# Nanobody substitutions against GroES

The target is the bacterial co-chaperonin GroES: MFEKIKPLYDRVLVKRIEMDNQTPGGIIIPDAAKDKAQTGQVIAIGGGRVLSDGKVAPLQVKVGDLVYFGKYAGTEAGDDYIIIPESELLGTIQK

The starting nanobody, numbered sequentially like the target: EVQLQASGGGFVQPGGSLRLSCAASGATSKLFLGGWFRQAPGKEREFVSAIDVVVPTLHYYADSVKGRFTISRDNSKNTVYLQMNSLRAEDTATYYCAWSRNPDVDSDYDYWGQGTQVTVSS

Co-folded model of the target and the binder:
């Protein structure tokens, strides 16, 4: 259901990864950060950011990327799916 | 709790085909990967294949099975399938389906099936 959402513009659909285990790629999250940040997998991306000249800038993330973001970023859609503007993603997790 | 129901093993001659299935039920909403490992007698369990059940274009194969095995999924049934073609004697093993709450294919998998025997012999 929620995985079928197609985000608009610079928005990104992310499925949250449960934080009671190691992060994707084996990075251990410090205890102090567990209440402030989350990780997820990018499920879908919007068409891009529309610039003042009408051109569309591509987003810096792609489907399948693992991303790091604040606990309160974006809007919950349900079942751990979150719609997040690209600007609220803190980074991708390299393997 | 997640419960796994696996099927499709059996006996086949070299060059033959088998299709394994593994259905997940229960609290499946946090799952990212479904796939298979195998273990032959006297050997360690080894990875065979996995598919991301959220982003199904992401799929993974051990080098020894690439081109012969195809993994797929049916989201409506929470089921992953392994089509095994061109089977060889060295594919003989107990095949275990496994599911993970982590999209990293190299992570530990959270839920394991009981195993199904695949035997490839003349």
């Amino acid at each position: 259901m929620f995985e079928k959402i197609k985000p608009l513009y610079d928005r990104v659909l992310v499925k949250r990864i449960e934080m009671d285990n190691q992060t994707p790629g084996g990075i251990i999250i410090p205890d102090a950060a567990k209440d402030k940040a989350q990780t997820g997998q990018v499920i879908a991306i919007g068409g891009g950011r529309v610039l003042s000249d009408g051109k569309v800038a591509p987003l810096q993330v792609k489907v399948g990327d693992l991303v790091y973001f604040g606990k309160y970023a974006g809007t919950e859609a349900g079942d751990d799916y979150i719609i997040i503007p690209e600007s609220e993603l803190l980074g991708t997790i390299q393997k | 709790e997640v419960q796994l129901q696996a099927s499709g093993g059996g006996f086949v001659q070299p060059g033959g085909s088998l299709r394994l299935s593994c259905a997940a039920s229960g609290a499946t909403s946090k799952l990212f990967l479904g796939g298979w490992f195998r273990q032959a007698p006297g050997k360690e369990r080894e990875f065979v294949s996995a598919i991301d059940v959220v982003v199904p274009t992401l799929h993974y194969y051990a080098d020894s099975v690439k081109g012969r095995f195809t993994i797929s999924r049916d989201n409506s049934k929470n089921t992953v399938y392994l089509q095994m073609n061109s089977l060889r004697a060295e594919d003989t093993a107990t095949y275990y389906c496994a599911w993970s709450r982590n999209p990293d294919v190299d992570s530990d998998y959270d839920y394991w099936g009981q195993g199904t025997q695949v035997t490839v012999s003349s």

All structures and effects below are model predictions, untested by experiment.

## The CDR loops and the framework edge

Problem. Is the Asp52Leu/Asp104Glu variant predicted to bind better or worse than the starting design?

Solution. Far worse. Originally, Asp52 in CDR2 hydrogen-bonds to the target's Gln41, while Asp104 in CDR3 engages the target's Gly25 backbone and Lys95 charge. Leucine's side chain cannot hydrogen-bond, and glutamate moves the charge outward. Either could matter, but the variant has no reliable pose to inspect.

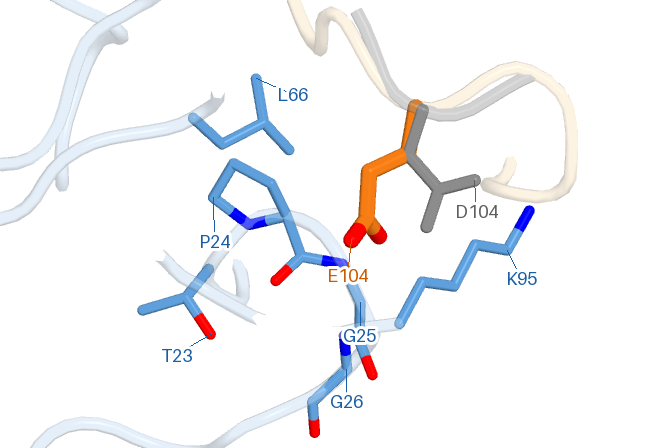
Asp104Glu overlaid on the earlier pose near target Gly25 and Lys95, with old side chains gray, new ones orange and target residues blue. Each close-up shows one of several predicted models, with close polar atoms joined by dashes; the text follows the consensus of the predictions, so the two can differ.

Problem. Does Leu31Phe/Pro103Ile help, hurt or leave predicted binding unchanged?

Solution. It hurts greatly. Leu31 in CDR1 bonds to the target's Lys15 through its backbone, and Pro103 in CDR3 rests against the target's Ile17, Gln41 and Leu66. Both replacements remain hydrophobic, so shape may be the difficulty, though the modelled placement is too uncertain to tell.

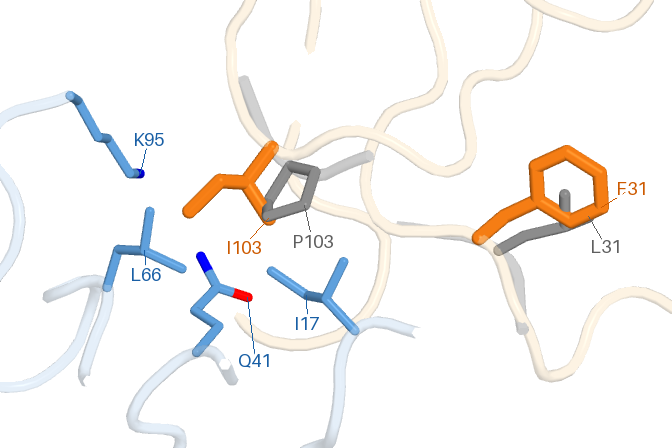
Pro103Ile and Leu31Phe with target Ile17, Gln41, Leu66 and Lys95.

Problem. Does Tyr109Trp/Asp110Asn make the modelled association less stable?

Solution. No, it becomes more stable, and this variant is now the current lead. The substitutions enlarge an aromatic ring and remove a negative charge at the end of CDR3. Neither position touches GroES consistently before or after, so contacts do not explain the gain.

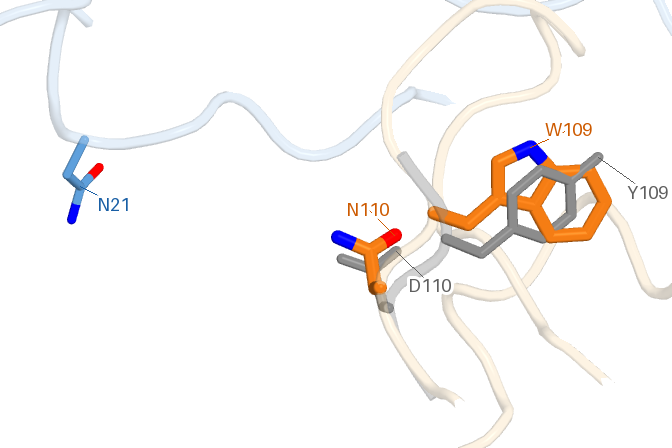
Asp110Asn and Tyr109Trp with target Asn21.

Problem. Is Val54Trp/Arg101Val worth pursuing for binding?

Solution. No, it is predicted to bind much worse. At CDR2 position 54, tryptophan keeps valine's contacts with the target's Lys15 and Ile43 and adds Tyr81. In CDR3, Arg101 only grazes the target's Ile17 and Glu18, whereas valine meets its Asn21. However, Lys30 loses its salt bridge to target Asp80, and Leu31 its backbone bond to target Lys15. The new packing may come at CDR1's expense.

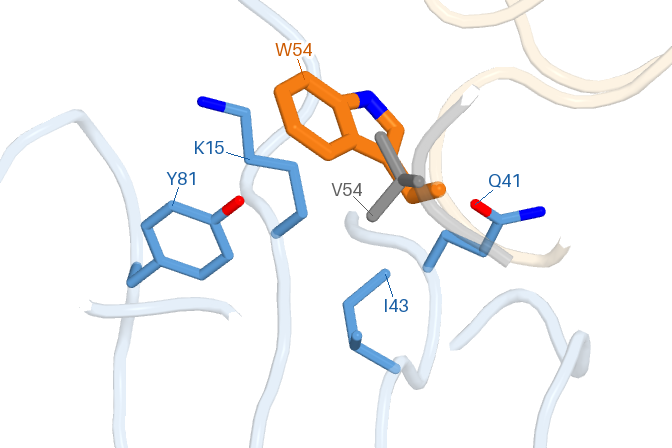
Val54Trp with target Lys15, Gln41, Ile43 and Tyr81.

Problem. Should Lys30Arg/Asn102Leu/Asp106Trp bind better or worse than the current lead, according to prediction?

Solution. Far worse, with no dependable pose. In the current lead, CDR1's Lys30 lies against the target's Glu18 and pairs with its Asp80. In CDR3, Asn102 brushes target Ile17 and Asp106 has no lasting contact. Arginine preserves the charge, while the other substitutions put hydrophobic groups into a polar loop. Their effects cannot be separated.

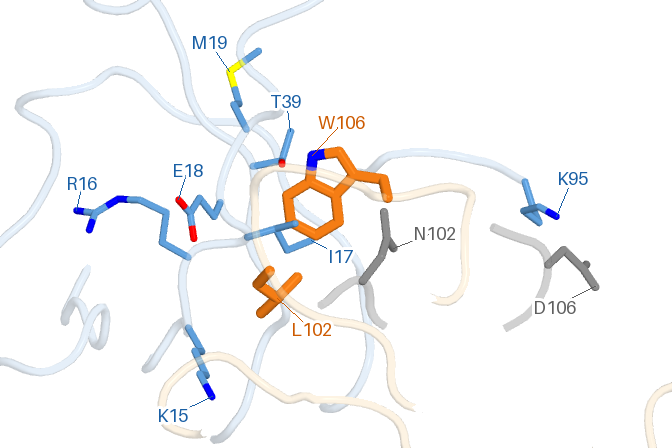
Asp106Trp and Asn102Leu overlaid on the earlier pose, with target Ile17, Glu18 and Lys95.

## Around the target's Glu18, Pro24 and Gln41

Problem. How does Asp52Asn/Thr57Glu/Arg101Lys rate for predicted binding: helpful, harmful or neutral?

Solution. Helpful, and it becomes the current lead. Lys101 forms a salt bridge with the target's Glu18, which arginine hardly reached. Asn52 keeps the hydrogen bond to target Gln41, so that bond needs no charge. CDR2 position 57 stays out of steady contact. Pro103 gains target Pro24, while Leu31 loses its bond to target Lys15 and Phe32 leaves target Gln41. The salt bridge is a plausible contributor, but no variant isolates it.

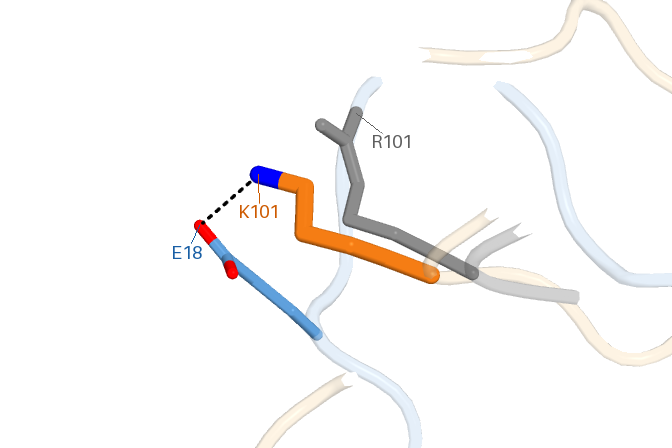
Arg101Lys with target Glu18.

Problem. Is Lys101Leu/Pro103Val expected to destabilize the complex?

Solution. Yes, severely. Leu101 cannot pair with the target's Glu18 and only skims its Ile17. Val103 retains the target's Ile17 and Leu66 but gives up proline's contacts with Pro24 and Gln41. The binder's Lys30 now pairs with target Glu18, apparently without making up for these losses.

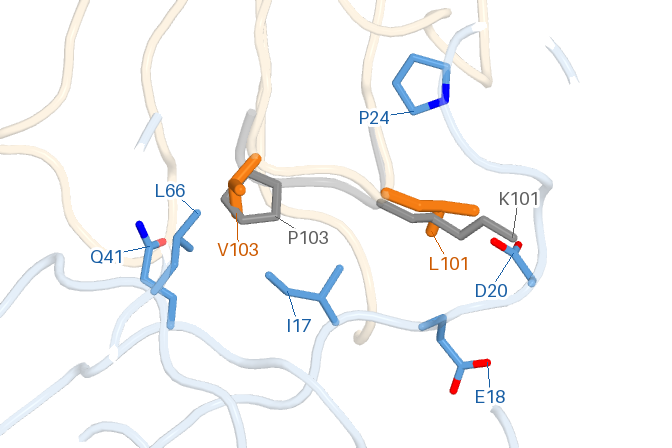
Pro103Val and Lys101Leu with target Ile17, Glu18, Pro24, Gln41 and Leu66.

Problem. Is Pro103Arg worth pursuing for binding?

Solution. No, predicted binding falls sharply, and no trustworthy pose emerges. This single substitution shows that the position matters. Proline constrains the CDR3 backbone and nestles among the target's Ile17, Pro24, Gln41 and Leu66. A long, flexible, charged side chain probably fits this largely nonpolar site poorly.

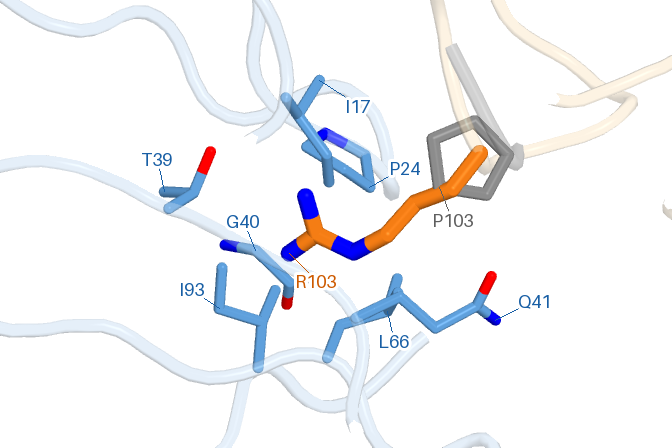
Pro103Arg overlaid on the earlier pose, with target Ile17, Pro24, Gln41 and Leu66.

Problem. Is Leu31Arg/Asp104Glu predicted to bind better or worse than the current lead?

Solution. Much worse. Position 31 only grazes the target's Lys15 with either side chain. Asp104 touches the target's Pro24, bonds to its Gly25 backbone and pairs with its Lys95. Glu104 trades all this for contact with target Leu66, suggesting that length matters as well as charge. Packing also disappears between Val55 and target Gln41, Lys101 and target Glu18, and Pro103 and target Pro24.

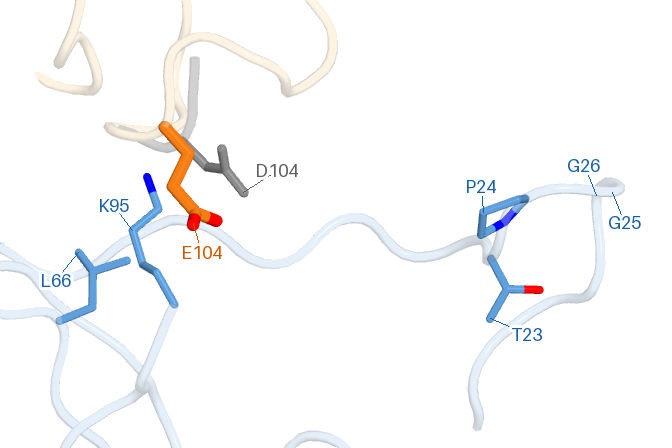
Asp104Glu with target Pro24, Gly25, Leu66 and Lys95.

## The target's strands at Lys15 and Ile43

Problem. Does Ser29Gly/Val55Ile help, hurt or make no difference in the model?

Solution. It hurts binding badly, leaving the pose unresolved. Ser29 in CDR1 makes a backbone hydrogen bond to the target's Lys15, and Val55 in CDR2 sits against the target's Gln41, Ile43 and Gly64. Glycine could loosen CDR1, or isoleucine could crowd a snug site.

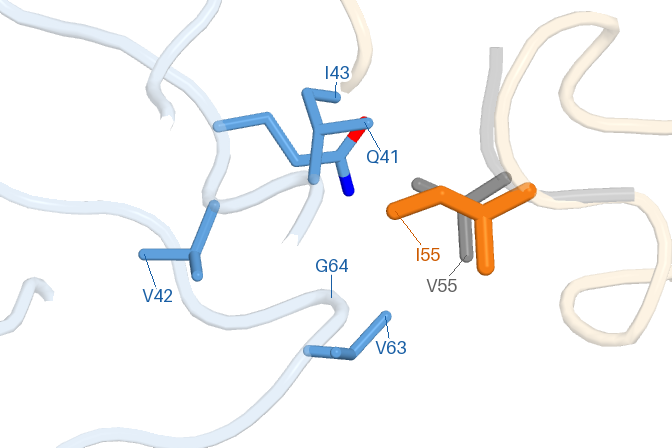
Val55Ile overlaid on the earlier pose, with target Gln41, Ile43 and Gly64.

Problem. Does Leu58His/Pro103Ala make the predicted association less stable?

Solution. Yes, far less, and the nanobody docks differently. CDR2's Leu58 lightly touches the target's Gln41 and Gly64, whereas His58 meets its Ala44. Ala103 leaves proline's site, contacting target Ile43 and bonding to target Gln41 through the backbone. Losing the ring may release the original pose, although histidine could share responsibility.

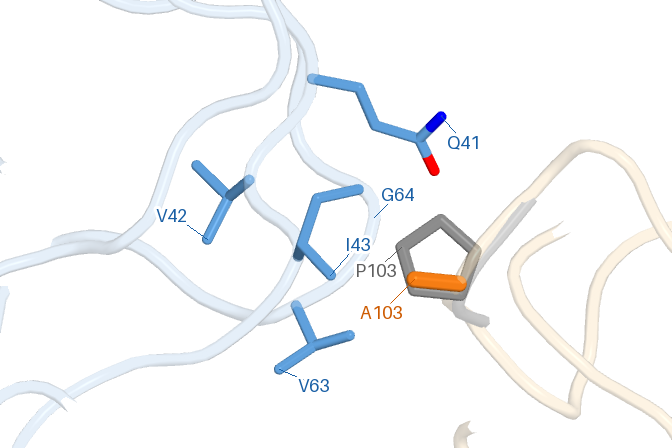
Pro103Ala, with the old binder overlaid on the new pose, near target Gln41 and Ile43.

Problem. Is Phe32Leu worth pursuing for binding?

Solution. No, computed binding is much weaker. Phe32 in CDR1 covers the target's Lys15, Arg16 and Ile17, and leucine misses Arg16. Val54 also stops packing against target Lys15, and Lys101 against target Glu18. The broad aromatic ring seems to support contacts in the other loops as well as its own.

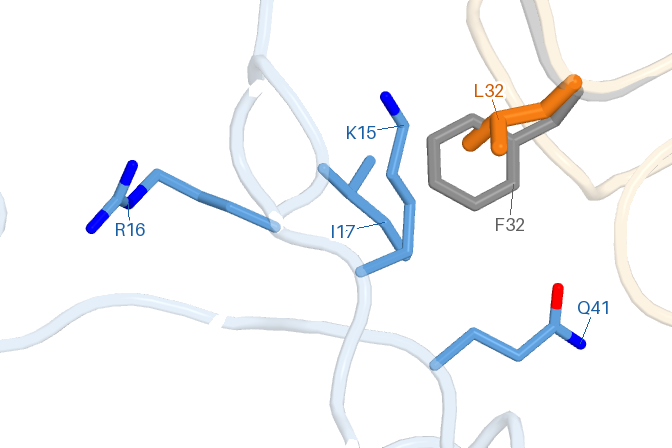
Phe32Leu with target Lys15, Arg16, Ile17 and Gln41.

Problem. Is Leu31Arg alone expected to bind better or worse than the current lead?

Solution. Worse. Either side chain makes only glancing contact with the target's Lys15, but Pro103 loses target Pro24. The cause is unclear, and could be charge repulsion or altered loop shape. The drop is smaller than for Leu31Arg/Asp104Glu, implying that Asp104Glu adds a penalty of its own there.

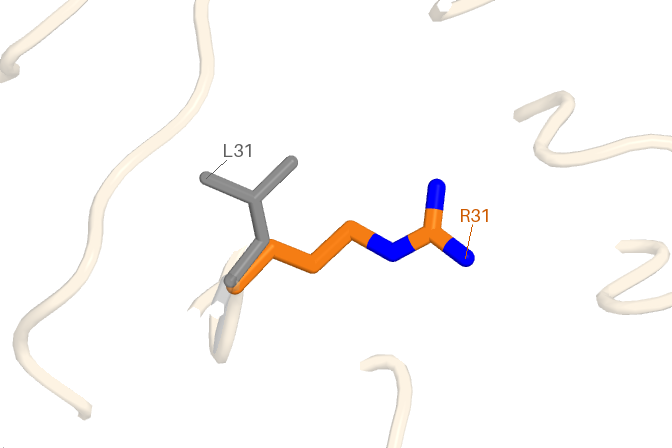
Leu31Arg, with no target residue close enough to draw.

Problem. Is Val55Gly/Asn102Lys/Asp106Asn helpful, harmful or neutral for predicted binding?

Solution. Very harmful. Gly55 reduces valine's packing to a faint touch on the target's Ile43. Asn106 loses the salt bridge that Asp106 makes with target Lys95 in the current lead. Lys102, replacing a marginal asparagine, pairs with target Asp20, and Pro56 reaches target Val63. These gains seem insufficient, since Asn52 also loses its bond to target Gln41, and Lys101 and Pro103 lose some packing.

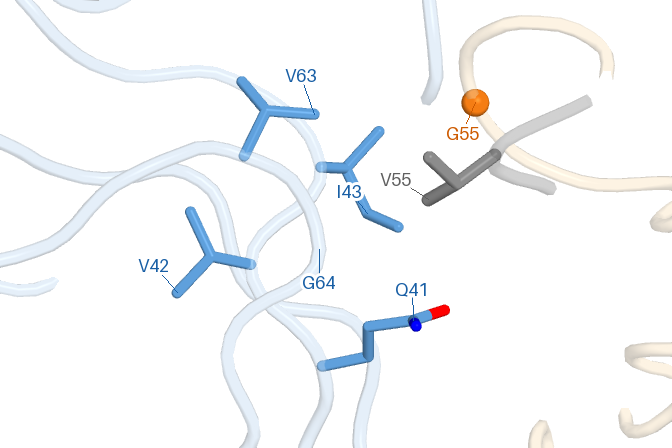
Val55Gly with target Gln41, Ile43, Val63 and Gly64.

Problem. Does Val54Ile make the modelled complex less stable?

Solution. No, stability improves, making this the current lead. Isoleucine keeps valine's contacts with the target's Lys15 and Ile43, and its extra carbon may fill that space better. Asp104 gains packing against target Lys95, while Phe32, Val55 and Pro103 lose target Arg16, Gln41 and Pro24, respectively. Those particular contacts therefore appear dispensable.

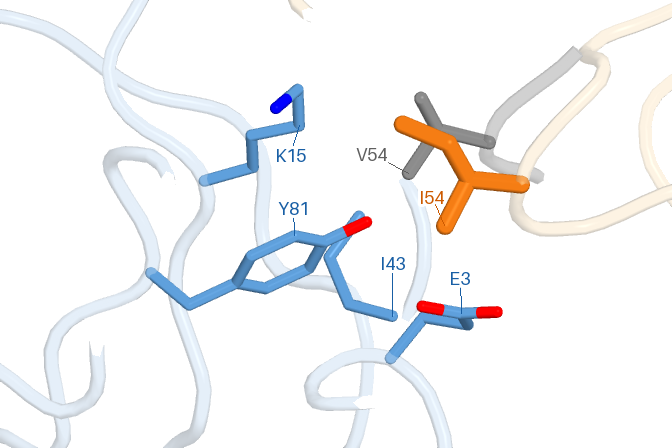
Val54Ile with target Glu3, Lys15, Ile43 and Tyr81.

Problem. Is Ser29Ala/Ile54Trp/Asp104Gly worth pursuing for binding?

Solution. No, it is predicted to bind far worse. The pose shifts, and Trp54 moves from the target's Lys15 and Ile43 to its Val63 and Gly64. Ala29 loses the backbone bond to target Lys15, and Gly104 cannot pair with target Lys95. The salt bridges from Lys101 and Asp106 vanish too, although Phe32 regains target Gln41. Tryptophan's bulk and the missing charge are both plausible causes.

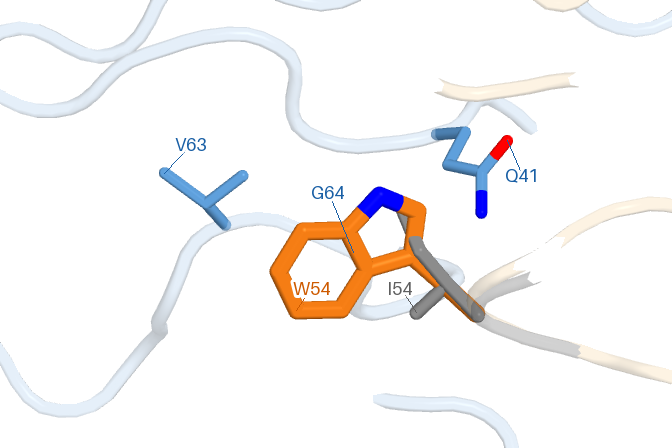
Ile54Trp, with the old binder overlaid on the new pose, near target Gln41, Val63 and Gly64.

## The whole interface

The best design carries Asp52Asn/Val54Ile/Thr57Glu/Arg101Lys/Tyr109Trp/Asp110Asn and is predicted to bind far better than the start, with a confidently modelled interface.

Its sequence: EVQLQASGGGFVQPGGSLRLSCAASGATSKLFLGGWFRQAPGKEREFVSAINVIVPELHYYADSVKGRFTISRDNSKNTVYLQMNSLRAEDTATYYCAWSKNPDVDSDWNYWGQGTQVTVSS

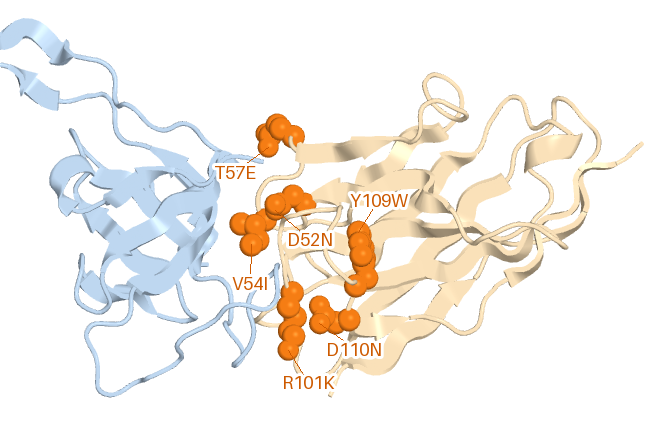
The final complex, with GroES pale blue, the nanobody pale orange and substituted side chains as orange spheres.

The predictions favor closely fitted hydrophobic side chains on the target's strands: aromatic Phe32 over target Lys15 and Ile17, Ile54 against target Lys15 and Ile43, Val55 against target Ile43 and Val63, and Pro103 among target Ile17, Gln41 and Leu66.

Around these, the favored design hydrogen-bonds Ser29's backbone to target Lys15 and Asn52 to target Gln41. It also matches charges, placing Lys30 at target Asp80, Lys101 at target Glu18, and the short acidic Asp104 and Asp106 at target Lys95.

The predictions disfavor leucine at binder position 32, arginine at 31 or 103, and probably glutamate at 104. Other replacements of Pro103, tryptophan at 54, changes to Val55 and hydrophobic residues at 101 also look risky, though they appear only alongside other substitutions.